# Designing an antibody Fv against a Curtobacterium DUF91 domain-containing protein

Target (residues unprefixed): MLRFAECTFSSEDEMRSFLERHPETLDDLLIVGSELRSESHGWPDLLALDAEGQVWVIELKLNYAPRKILDQIVGHATWIASLTLRDLAQLYARCNDGAQLAEEYEAKFGRRLPGRAEMGSVVAIVASRILEHTHCQLAWLEECGVPMRAYEYRYLCANGVEAVRVERVRLQPHARKPL

Starting Fv (heavy chain H:, light chain L:, each numbered sequentially): VH: QVQLVQSGAEVKKPGSSVKVSCKASGGSISNSAIGWVRQAPGQGLEWVGSVIPIYGSTNYARKFQGRVTITADKSSNIAYMELTSLRFEDTAVYYCARFLRLLEDGLYIYQNGYMDVWGQGTTVTVSS VL: QSALTQPPSASGSPGQSVTISCTGTYNNLRDLNYVSWYQQHAGKVPKLMIFERGQRASGVPDRFSGSKSGNTASLTVSGLQAEDEADYYCSSEARINGRLVFGGGTKLTVL

Modelled complex:
């Protein structure tokens, strides 16, 4: 019987590689792009689409989600809002051997890719731990109507077997602020 | 000791469809993906697609896009692959296999999944 | 064609070592994860030989080993025996969206 110990990914590239192969650990997603963490621009770690046509902006943190994660989230969400459908399709083709986004979307979800104006967005964070302060900030934004998702991962290791668990964190309502 | 037993050989005309079944015994299919692989005469192995029964999520090879549907019935412990608009080149042996991507519900193998238990194969012949 | 390239054939005499390569295309593959390897004798069902970080499946002899360097995985059969004559396939998941692919296969002949 294997007894697993907690480990961590050795790099964000390894974490990204896992999620690229297993988007279902987050949601029923089609990964649009992932090779965008270039040195020259502040791009999100992963970009995906879900069955409702929402664009997912996914930020990965190898360790704890830091207090400043909100700056990154807002910046990436603002940038995604500026993308056209053609931009999304070109990114998809580059990352998926020239495949056409609209065809792949319909094949996966059984519905046509919506027009860009009808696409919403989801901001998702994946980290090993989401600290209490950050959790409260995210819960408040969700309560304000920002579609937020938070996930914690566990990397488990034992004698030649390595496994990952990804669990969605339920964001708690913001407590009333004392006067 | 999971075993996979597939439905019998089929002869089909071009333009028709085929639905191959894959029944598991000695274990539940709900805790692993079921993958489908085909092999045309004298050719290599070709991945068709898979389903993860506990989530209902599917993954299909681009070549079969729009023509394949892979499902699982957890209560009967049977997975199915349906291929429509059959062509002569779809003549092949179709295998189902246990595609280990998970060790248990929600616990994913870090590396690639792999196929450890294979069905006996189902020959599908497309001829006019 | 296939995202995984194997030589179409390989050969060796009994007792020798033979290495079969499996090279991923670099498009949409950053580095190959470890691949799985399958053996198929003529007319038989494929059998898992090597998986994950080069682990051997149950009942697979020590003379089968798997390794990876960069974008190339290798299956090595040492101490080649007549029963090793078969087709060998590598398989890996695509980097993005997890589609599985097979290499084209390598026919191993024991001389």
């Amino acid at each position: 019987m294997l007894r697993f110990a907690e480990c961590t990914f050795s790099s964000e590239d390894e974490m990204r590689s896992f999620l690229e192969r297993h988007p279902e650990t987050l949601d029923d997603l089609l990964i649009v792009g992932s090779e965008l963490r270039s040195e020259s621009h502040g791009w999100p770690d992963l970009l995906a689409l879900d069955a409702e046509g929402q664009v997912w902006v996914i930020e990965l943190k190898l360790n704890y989600a830091p207090r400043k994660i909100l700056d990154q989230i807002v910046g990436h969400a603002t940038w995604i809002a500026s993308l056209t459908l053609r931009d999304l399709a070109q990114l998809y083709a580059r990352c998926n051997d020239g495949a056409q986004l609209a065809e792949e979307y319909e094949a996966k979800f059984g519905r046509r890719l919506p027009g860009r104006a009808e696409m919403g967005s989801v901001v998702a964070i994946v980290a090993s731990r989401i600290l209490e302060h950050t959790h409260c900030q995210l819960a408040w934004l969700e309560e304000c109507g920002v579609p937020m998702r938070a996930y914690e991962y566990r990397y488990l290791c034992a004698n030649g077997v390595e496994a990952v668990r990804v669990e969605r964190v339920r964001l708690q309502p913001h407590a009333r602020k004392p006067l | 000791q999971v075993q996979l037993v597939q439905s019998g050989a089929e002869v089909k005309k071009p333009g028709s469809s085929v639905k191959v079944s894959c029944k598991a015994s000695g274990g539940s299919i709900s805790n692993s993906a079921i993958g489908w692989v085909r092999q045309a005469p004298g050719q290599g192995l070709e991945w068709v697609g898979s389903v993860i029964p506990i989530y209902g999520s599917t993954n299909y090879a681009r070549k079969f896009q729009g023509r394949v549907t892979i499902t699982a019935d957890k209560s009967s412990n049977i997975a199915y692959m349906e291929l429509t608009s059959l062509r002569f080149e779809d003549t092949a042996v179709y295998y189902c296999a246990r595609f280990l991507r998970l060790l248990e519900d929600g616990l994913y193998i870090y590396q690639n999944g792999y196929m450890d238990v294979w069905g006996q194969g189902t020959t599908v012949t497309v001829s006019s | 064609q296939s995202a995984l390239t194997q030589p179409p054939s390989a050969s060796g005499s009994p007792g020798q070592s033979v290495t079969i390569s499996c090279t991923g295309t670099y498009n949409n593959l950053r580095d190959l994860n470890y691949v799985s390897w399958y053996q198929q004798h003529a007319g038989k069902v494929p059998k898992l030989m090597i998986f994950e970080r080069g682990q051997r499946a149950s009942g697979v002899p020590d003379r089968f080993s798997g390794s990876k360097s960069g974008n190339t995985a290798s299956l090595t059969v040492s101490g080649l025996q007549a029963e090793d004559e078969a087709d060998y396939y590598c398989s890996s998941e695509a980097r993005i969206n997890g589609r599985l692919v097979f290499g084209g296969g390598t026919k191993l002949t024991v001389l």

Every structure and binding outcome here is a computational judgment from a model of the interface, not a measurement.

## The third loops and their neighbors

What do H:L107I, L:N28L, L:I96L and L:R99N do together? H:Leu107 touches Leu156, Ala163 and Arg165, and L:Asn28 hydrogen-bonds to Asp97. L:Ile96 lies against Glu20, Ile31, Ser34 and Cys95, while L:Arg99 forms a salt bridge with Glu104.

Result: The mutant is a poorer predicted binder. H:Ile107 keeps only Arg165, L:Leu96 keeps Glu20 and Ile31, and the other new residues lose contact. Lost polar bonds and thinner packing may both contribute.

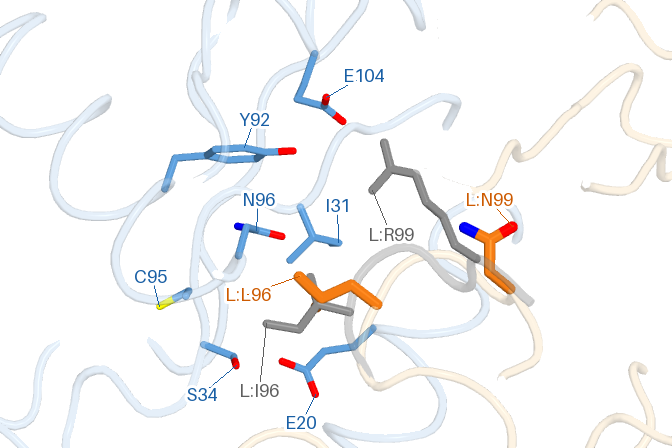
L:I96L and L:R99N near Glu20, Ile31 and Glu104, with old side chains gray, new ones orange and target residues blue, as in all close-ups. These views use one predicted model apiece and draw its polar contacts as dashes; a bond that most other predictions lack is treated as absent in the text.

How about H:S57R with L:R53K? H:Ser57 grazes Glu24, and L:Arg53 makes a salt bridge with Glu162.

Result: Binding is predicted to weaken. H:Arg57 bonds to the Glu24 backbone and reaches Asp27 and Asp28, but L:Lys53 loses Glu162. Charge alone apparently cannot replace arginine's reach and forked tip.

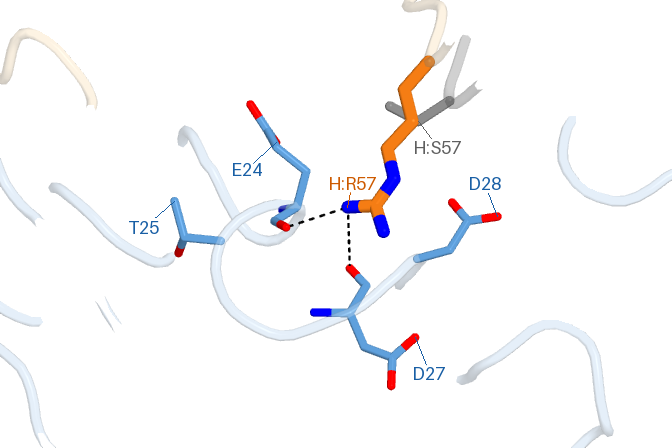
H:S57R beside Glu24, Asp27 and Asp28.

What follows from H:L103F, H:Y108F, L:I96Y and L:G98R? H:Leu103 touches Phe4, while H:Tyr108 rests against Phe18, His22, Glu24 and Thr25 and pairs backbones with Val164. L:Ile96 sits by Ile31, and L:Gly98 skims Glu20 and Arg21.

Result: The mutant ranks far worse, and the model cannot place it reliably. Added bulk may crowd the interface, but no contacts are available to test that.

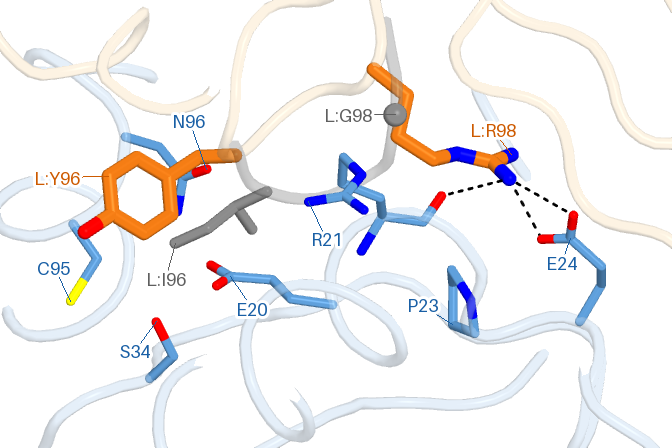
L:I96Y and L:G98R near Glu20, Arg21 and Cys95.

## Light-chain charges

What happens with L:R53N and L:R99K? These arginines pair with Glu162 and Glu104, respectively.

Result: By the model, this mutant is less likely to bind. L:Lys99 preserves its salt bridge, whereas L:Asn53 loses contact, again suggesting that Glu162 favors arginine.

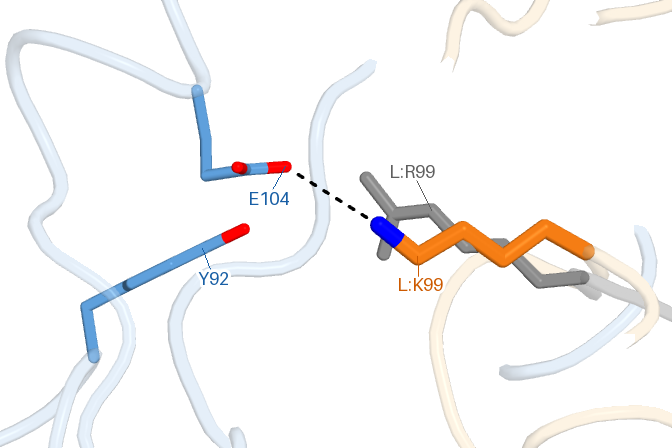
L:R99K beside Tyr92 and Glu104.

And L:N28D with L:E93L? L:Asn28 hydrogen-bonds to Asp97, and L:Glu93 forms a salt bridge with Arg21.

Result: The ranking is about unchanged, and the starting design remains the current lead. L:Asp28 puts like charge near Asp97, and L:Leu93 rests against Arg21. New contacts from H:Leu100 to His22 and H:Tyr108 to Glu24 may offset the less favorable charges.

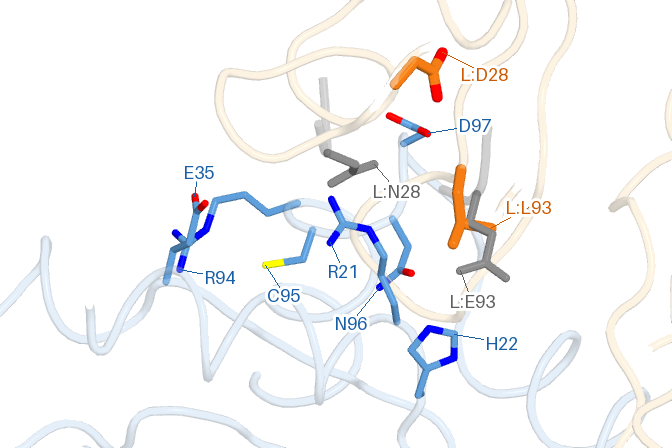
L:E93L and L:N28D near Arg21 and Asp97.

What do L:R95K and L:I96Q bring? L:Arg95 bridges to Glu20 and Glu35 and hydrogen-bonds to Ser34. L:Ile96 lies among Glu20, Ile31, Ser34 and Cys95.

Result: This is a better predicted binder and becomes the current lead, carrying both mutations forward. L:Lys95 gives up the salt bridges, but L:Gln96 hydrogen-bonds to Glu20, Ser34 and Asn96, and L:Gly98 pairs backbones with Arg21. An amide probably suits this polar patch, though neither mutation is tested alone.

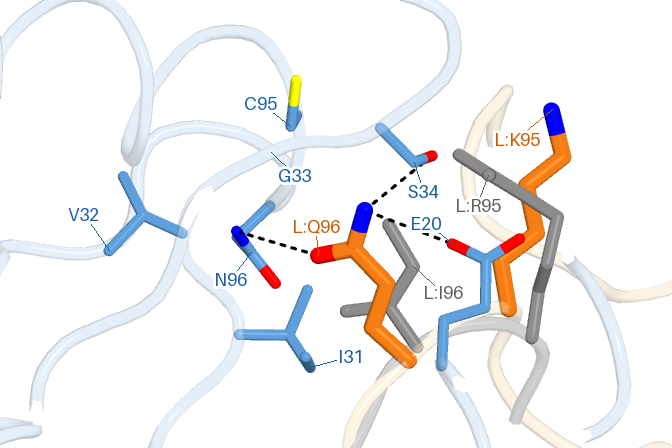
L:I96Q and L:R95K near Glu20, Ser34 and Asn96.

## The heavy-chain loops and their surroundings

How do H:L107F, H:Y110F, L:Y34F and L:A94M fare? In the current lead, H:Leu107 touches Arg165, and H:Tyr110 only brushes Phe18, Glu162 and Ala163. L:Tyr34 hydrogen-bonds to Glu14, and L:Ala94 grazes Arg21.

Result: Predicted binding weakens sharply. H:Phe107 spreads along the target strands and H:Phe110 reaches Phe9 and Phe18, while L:Met94 adds little. L:Phe34 lacks the hydroxyl for Glu14, a possible cost, but the contacts hardly explain so large a drop.

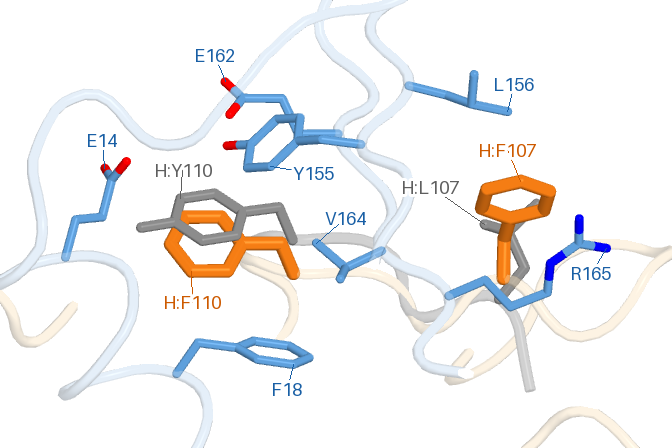
H:Y110F and H:L107F near Phe18, Glu162 and Arg165.

What about H:I109V with H:Q111R? H:Ile109 skims Glu162 and Ala163, and H:Gln111 has no lasting contact.

Result: The mutant ranks far worse. H:Val109 pairs backbones with Val164, and H:Arg111 bridges to Glu14 and Glu162. The L:Glu93 salt bridge to Arg21 disappears, but the contacts leave the large decline unexplained.

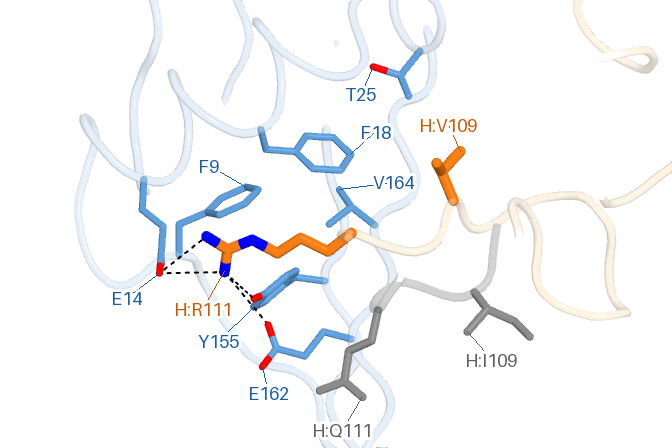
H:Q111R and H:I109V near Glu14, Glu162 and Val164, with the old binder superposed on the new pose.

Where do H:Y55R, H:T58W, H:N59E and H:L100T lead? H:Tyr55 lies against Glu24, H:Thr58 grazes Lys108, H:Asn59 has no regular partner, and H:Leu100 touches His22.

Result: The mutant is far less likely to bind, by the model, which finds no dependable placement. The bulky tryptophan is one suspect, but the cause is unresolved.

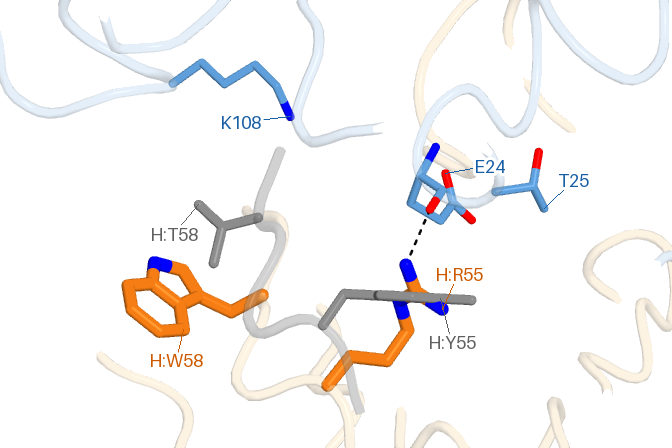
H:Y55R and H:T58W near Glu24 and Lys108.

What does pairing H:Q111R with L:E93L do? H:Gln111 lacks a steady partner, and L:Glu93 bridges to Arg21.

Result: A poorer predicted binder emerges. H:Arg111 forms salt bridges with Glu14 and Glu162, while L:Leu93 touches Arg21 without one. The new charge pairs seem insufficient in this setting.

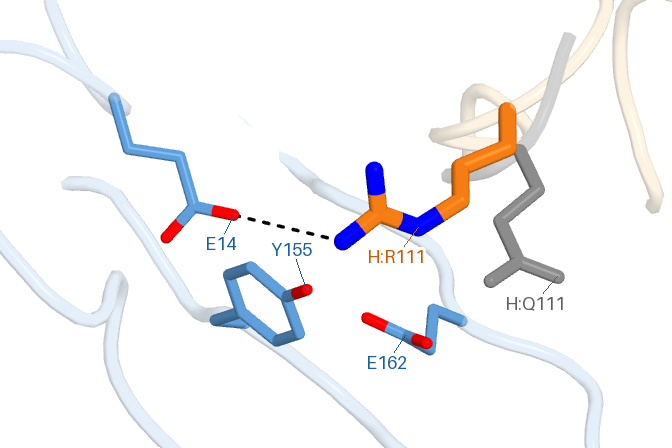
H:Q111R among Glu14, Tyr155 and Glu162.

And H:Y55R with L:N28D? H:Tyr55 rests on Glu24, and L:Asn28 now just brushes Cys95 and Asp97.

Result: The mutant ranks worse. H:Arg55 only grazes Glu24, so there may be little to offset repulsion between L:Asp28 and Asp97.

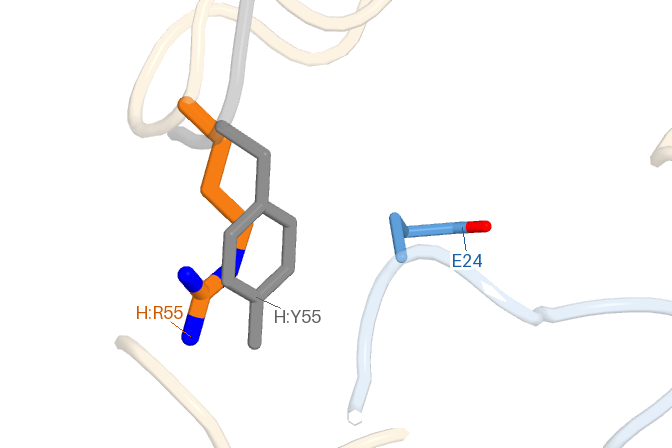
H:Y55R beside Glu24.

What comes of H:Y108F and L:N28I? H:Tyr108 now skims Ala163 and Val164, and L:Asn28 skims Cys95 and Asp97.

Result: Binding is predicted to weaken. H:Phe108 settles against Phe18, His22, Glu24 and Thr25 and pairs backbones with Val164, while L:Ile28 loses contact and H:Leu100 leaves His22. These changes offer no clear explanation.

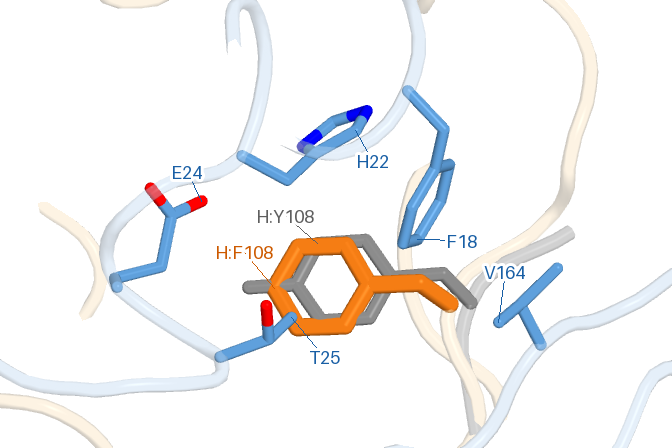
H:Y108F near Phe18, His22 and Val164.

## Around Glu20, Arg21 and Glu24

How does the lead respond to H:G106L, L:R30H, L:E93Y and L:K95D? H:Gly106 has no steady contact. L:Arg30 sits against the like-charged Arg21, L:Glu93 bridges to it, and L:Lys95 grazes Glu20, Arg21 and Glu35.

Result: The mutant is a poorer predicted binder, and its pose shifts. Of the new residues, only L:Tyr93 engages, hydrogen-bonding to Arg21. L:Gln96 loses its bond to Glu20, perhaps because L:Asp95 disfavors this acidic neighborhood.

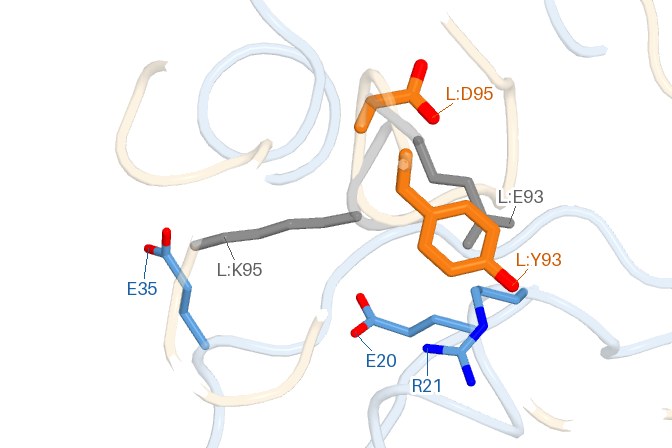
L:E93Y and L:K95D near Glu20, Arg21 and Glu35.

What of H:S57V, H:Y110I, L:N28D and L:N97D? H:Ser57 lightly touches Glu24, H:Tyr110 skims Phe18, Glu162 and Ala163, and L:Asn28 grazes Cys95 and Asp97. L:Asn97 hydrogen-bonds to the backbones of Glu20 and Ile31.

Result: The mutant ranks far worse. H:Ile110 gains packing around Phe18, but H:Val57 loses contact and L:Asp28 faces Asp97. L:Asp97 loses Ile31, plausibly because aspartate lacks asparagine's side-chain hydrogen-bond donor.

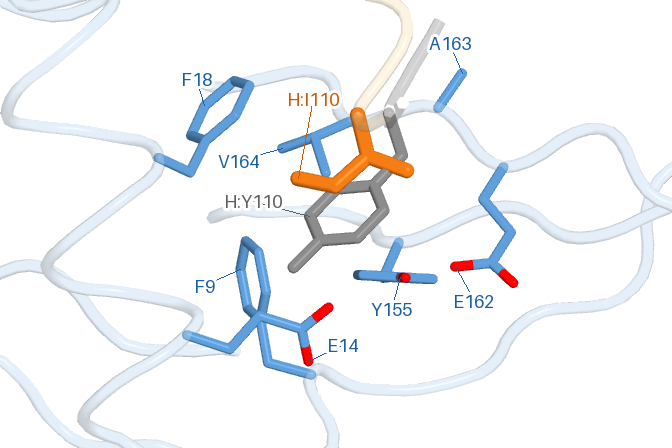
H:Y110I near Phe18, Tyr155 and Val164.

What happens when H:Y55R, H:T58I, H:Q111R and L:E93L are combined? H:Tyr55 touches Glu24, H:Thr58 grazes Lys108, H:Gln111 has no steady partner, and L:Glu93 bridges to Arg21.

Result: Binding is predicted to strengthen, and all four mutations pass into the current lead. H:Arg55 bonds to the Glu24 backbone, while the backbones of H:Ile58 and L:Leu93 bond to Lys108 and Arg21, respectively. H:Arg111 bridges to Glu14 and Glu162, lies against Phe18, and hydrogen-bonds to His22 and Tyr155. Only H:T58I is absent from earlier unsuccessful mutants, but it is never isolated, so the gain may depend on the combination.

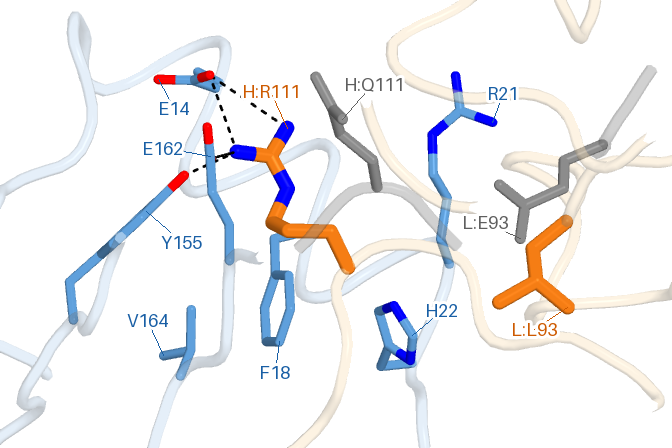
H:Q111R and L:E93L near Glu14, Arg21 and Glu162.

What do H:I52V, H:R55D, H:I58L and L:R53L do? H:Ile52 and H:Arg55 touch Glu24, H:Ile58 bonds to Lys108, and L:Arg53 engages Gly160 and Glu162.

Result: The mutant is a far poorer predicted binder, with no trustworthy pose. Placing an acid near Glu24 and removing a partner of Glu162 are plausible causes.

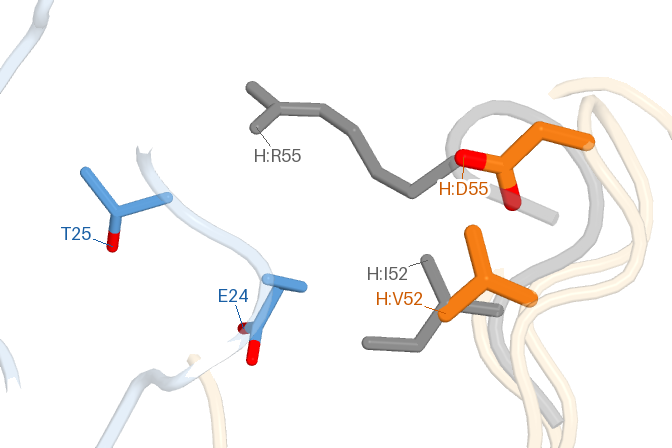
H:R55D and H:I52V near Glu24 and Thr25, with the mutant superposed on the earlier design's pose.

## What the predictions favor

The best design carries H:Y55R, H:T58I, H:Q111R, L:E93L, L:R95K and L:I96Q. It ranks far better than the start, with a confidently modelled interface.

Final Fv: VH: QVQLVQSGAEVKKPGSSVKVSCKASGGSISNSAIGWVRQAPGQGLEWVGSVIPIRGSINYARKFQGRVTITADKSSNIAYMELTSLRFEDTAVYYCARFLRLLEDGLYIYRNGYMDVWGQGTTVTVSS VL: QSALTQPPSASGSPGQSVTISCTGTYNNLRDLNYVSWYQQHAGKVPKLMIFERGQRASGVPDRFSGSKSGNTASLTVSGLQAEDEADYYCSSLAKQNGRLVFGGGTKLTVL

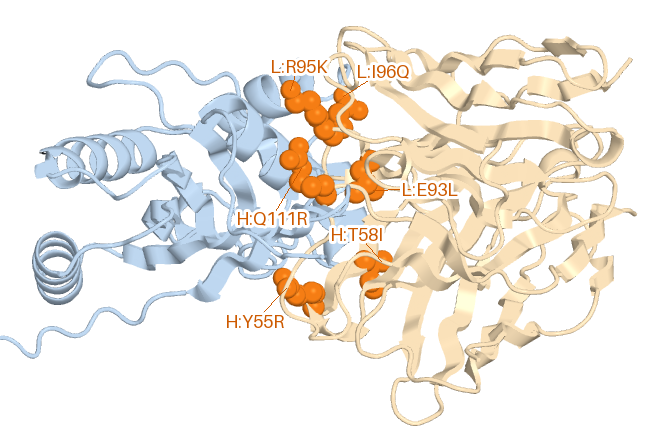
The final complex, with the target pale blue, the binder pale orange and side chains that differ from the start as orange spheres.

The predictions favor positive charges facing the target's acids: L:Arg53 at Glu162, H:Arg62 and L:Arg99 at Glu104, and H:Arg101 at Glu24. H:Arg111, between Glu14 and Glu162, and H:Arg55, at Glu24, are favored only in combination with H:Ile58 and L:Leu93.

The heavy chain's third loop supplies hydrophobic packing and backbone pairing, with H:Tyr108 along Leu156 and Ala163 to Arg165, and H:Ile109 against Phe18 and Val164. The light chain's third loop favors amides: L:Gln96, finally beside Asn96 and Asp97, and L:Asn97 at the Ile31 backbone.

The predictions argue against replacing L:Arg53, placing acids near Glu20 or Glu24, and adding several bulky residues at once. Most of this evidence comes from grouped mutations, and extra contacts alone do not ensure a better predicted binder.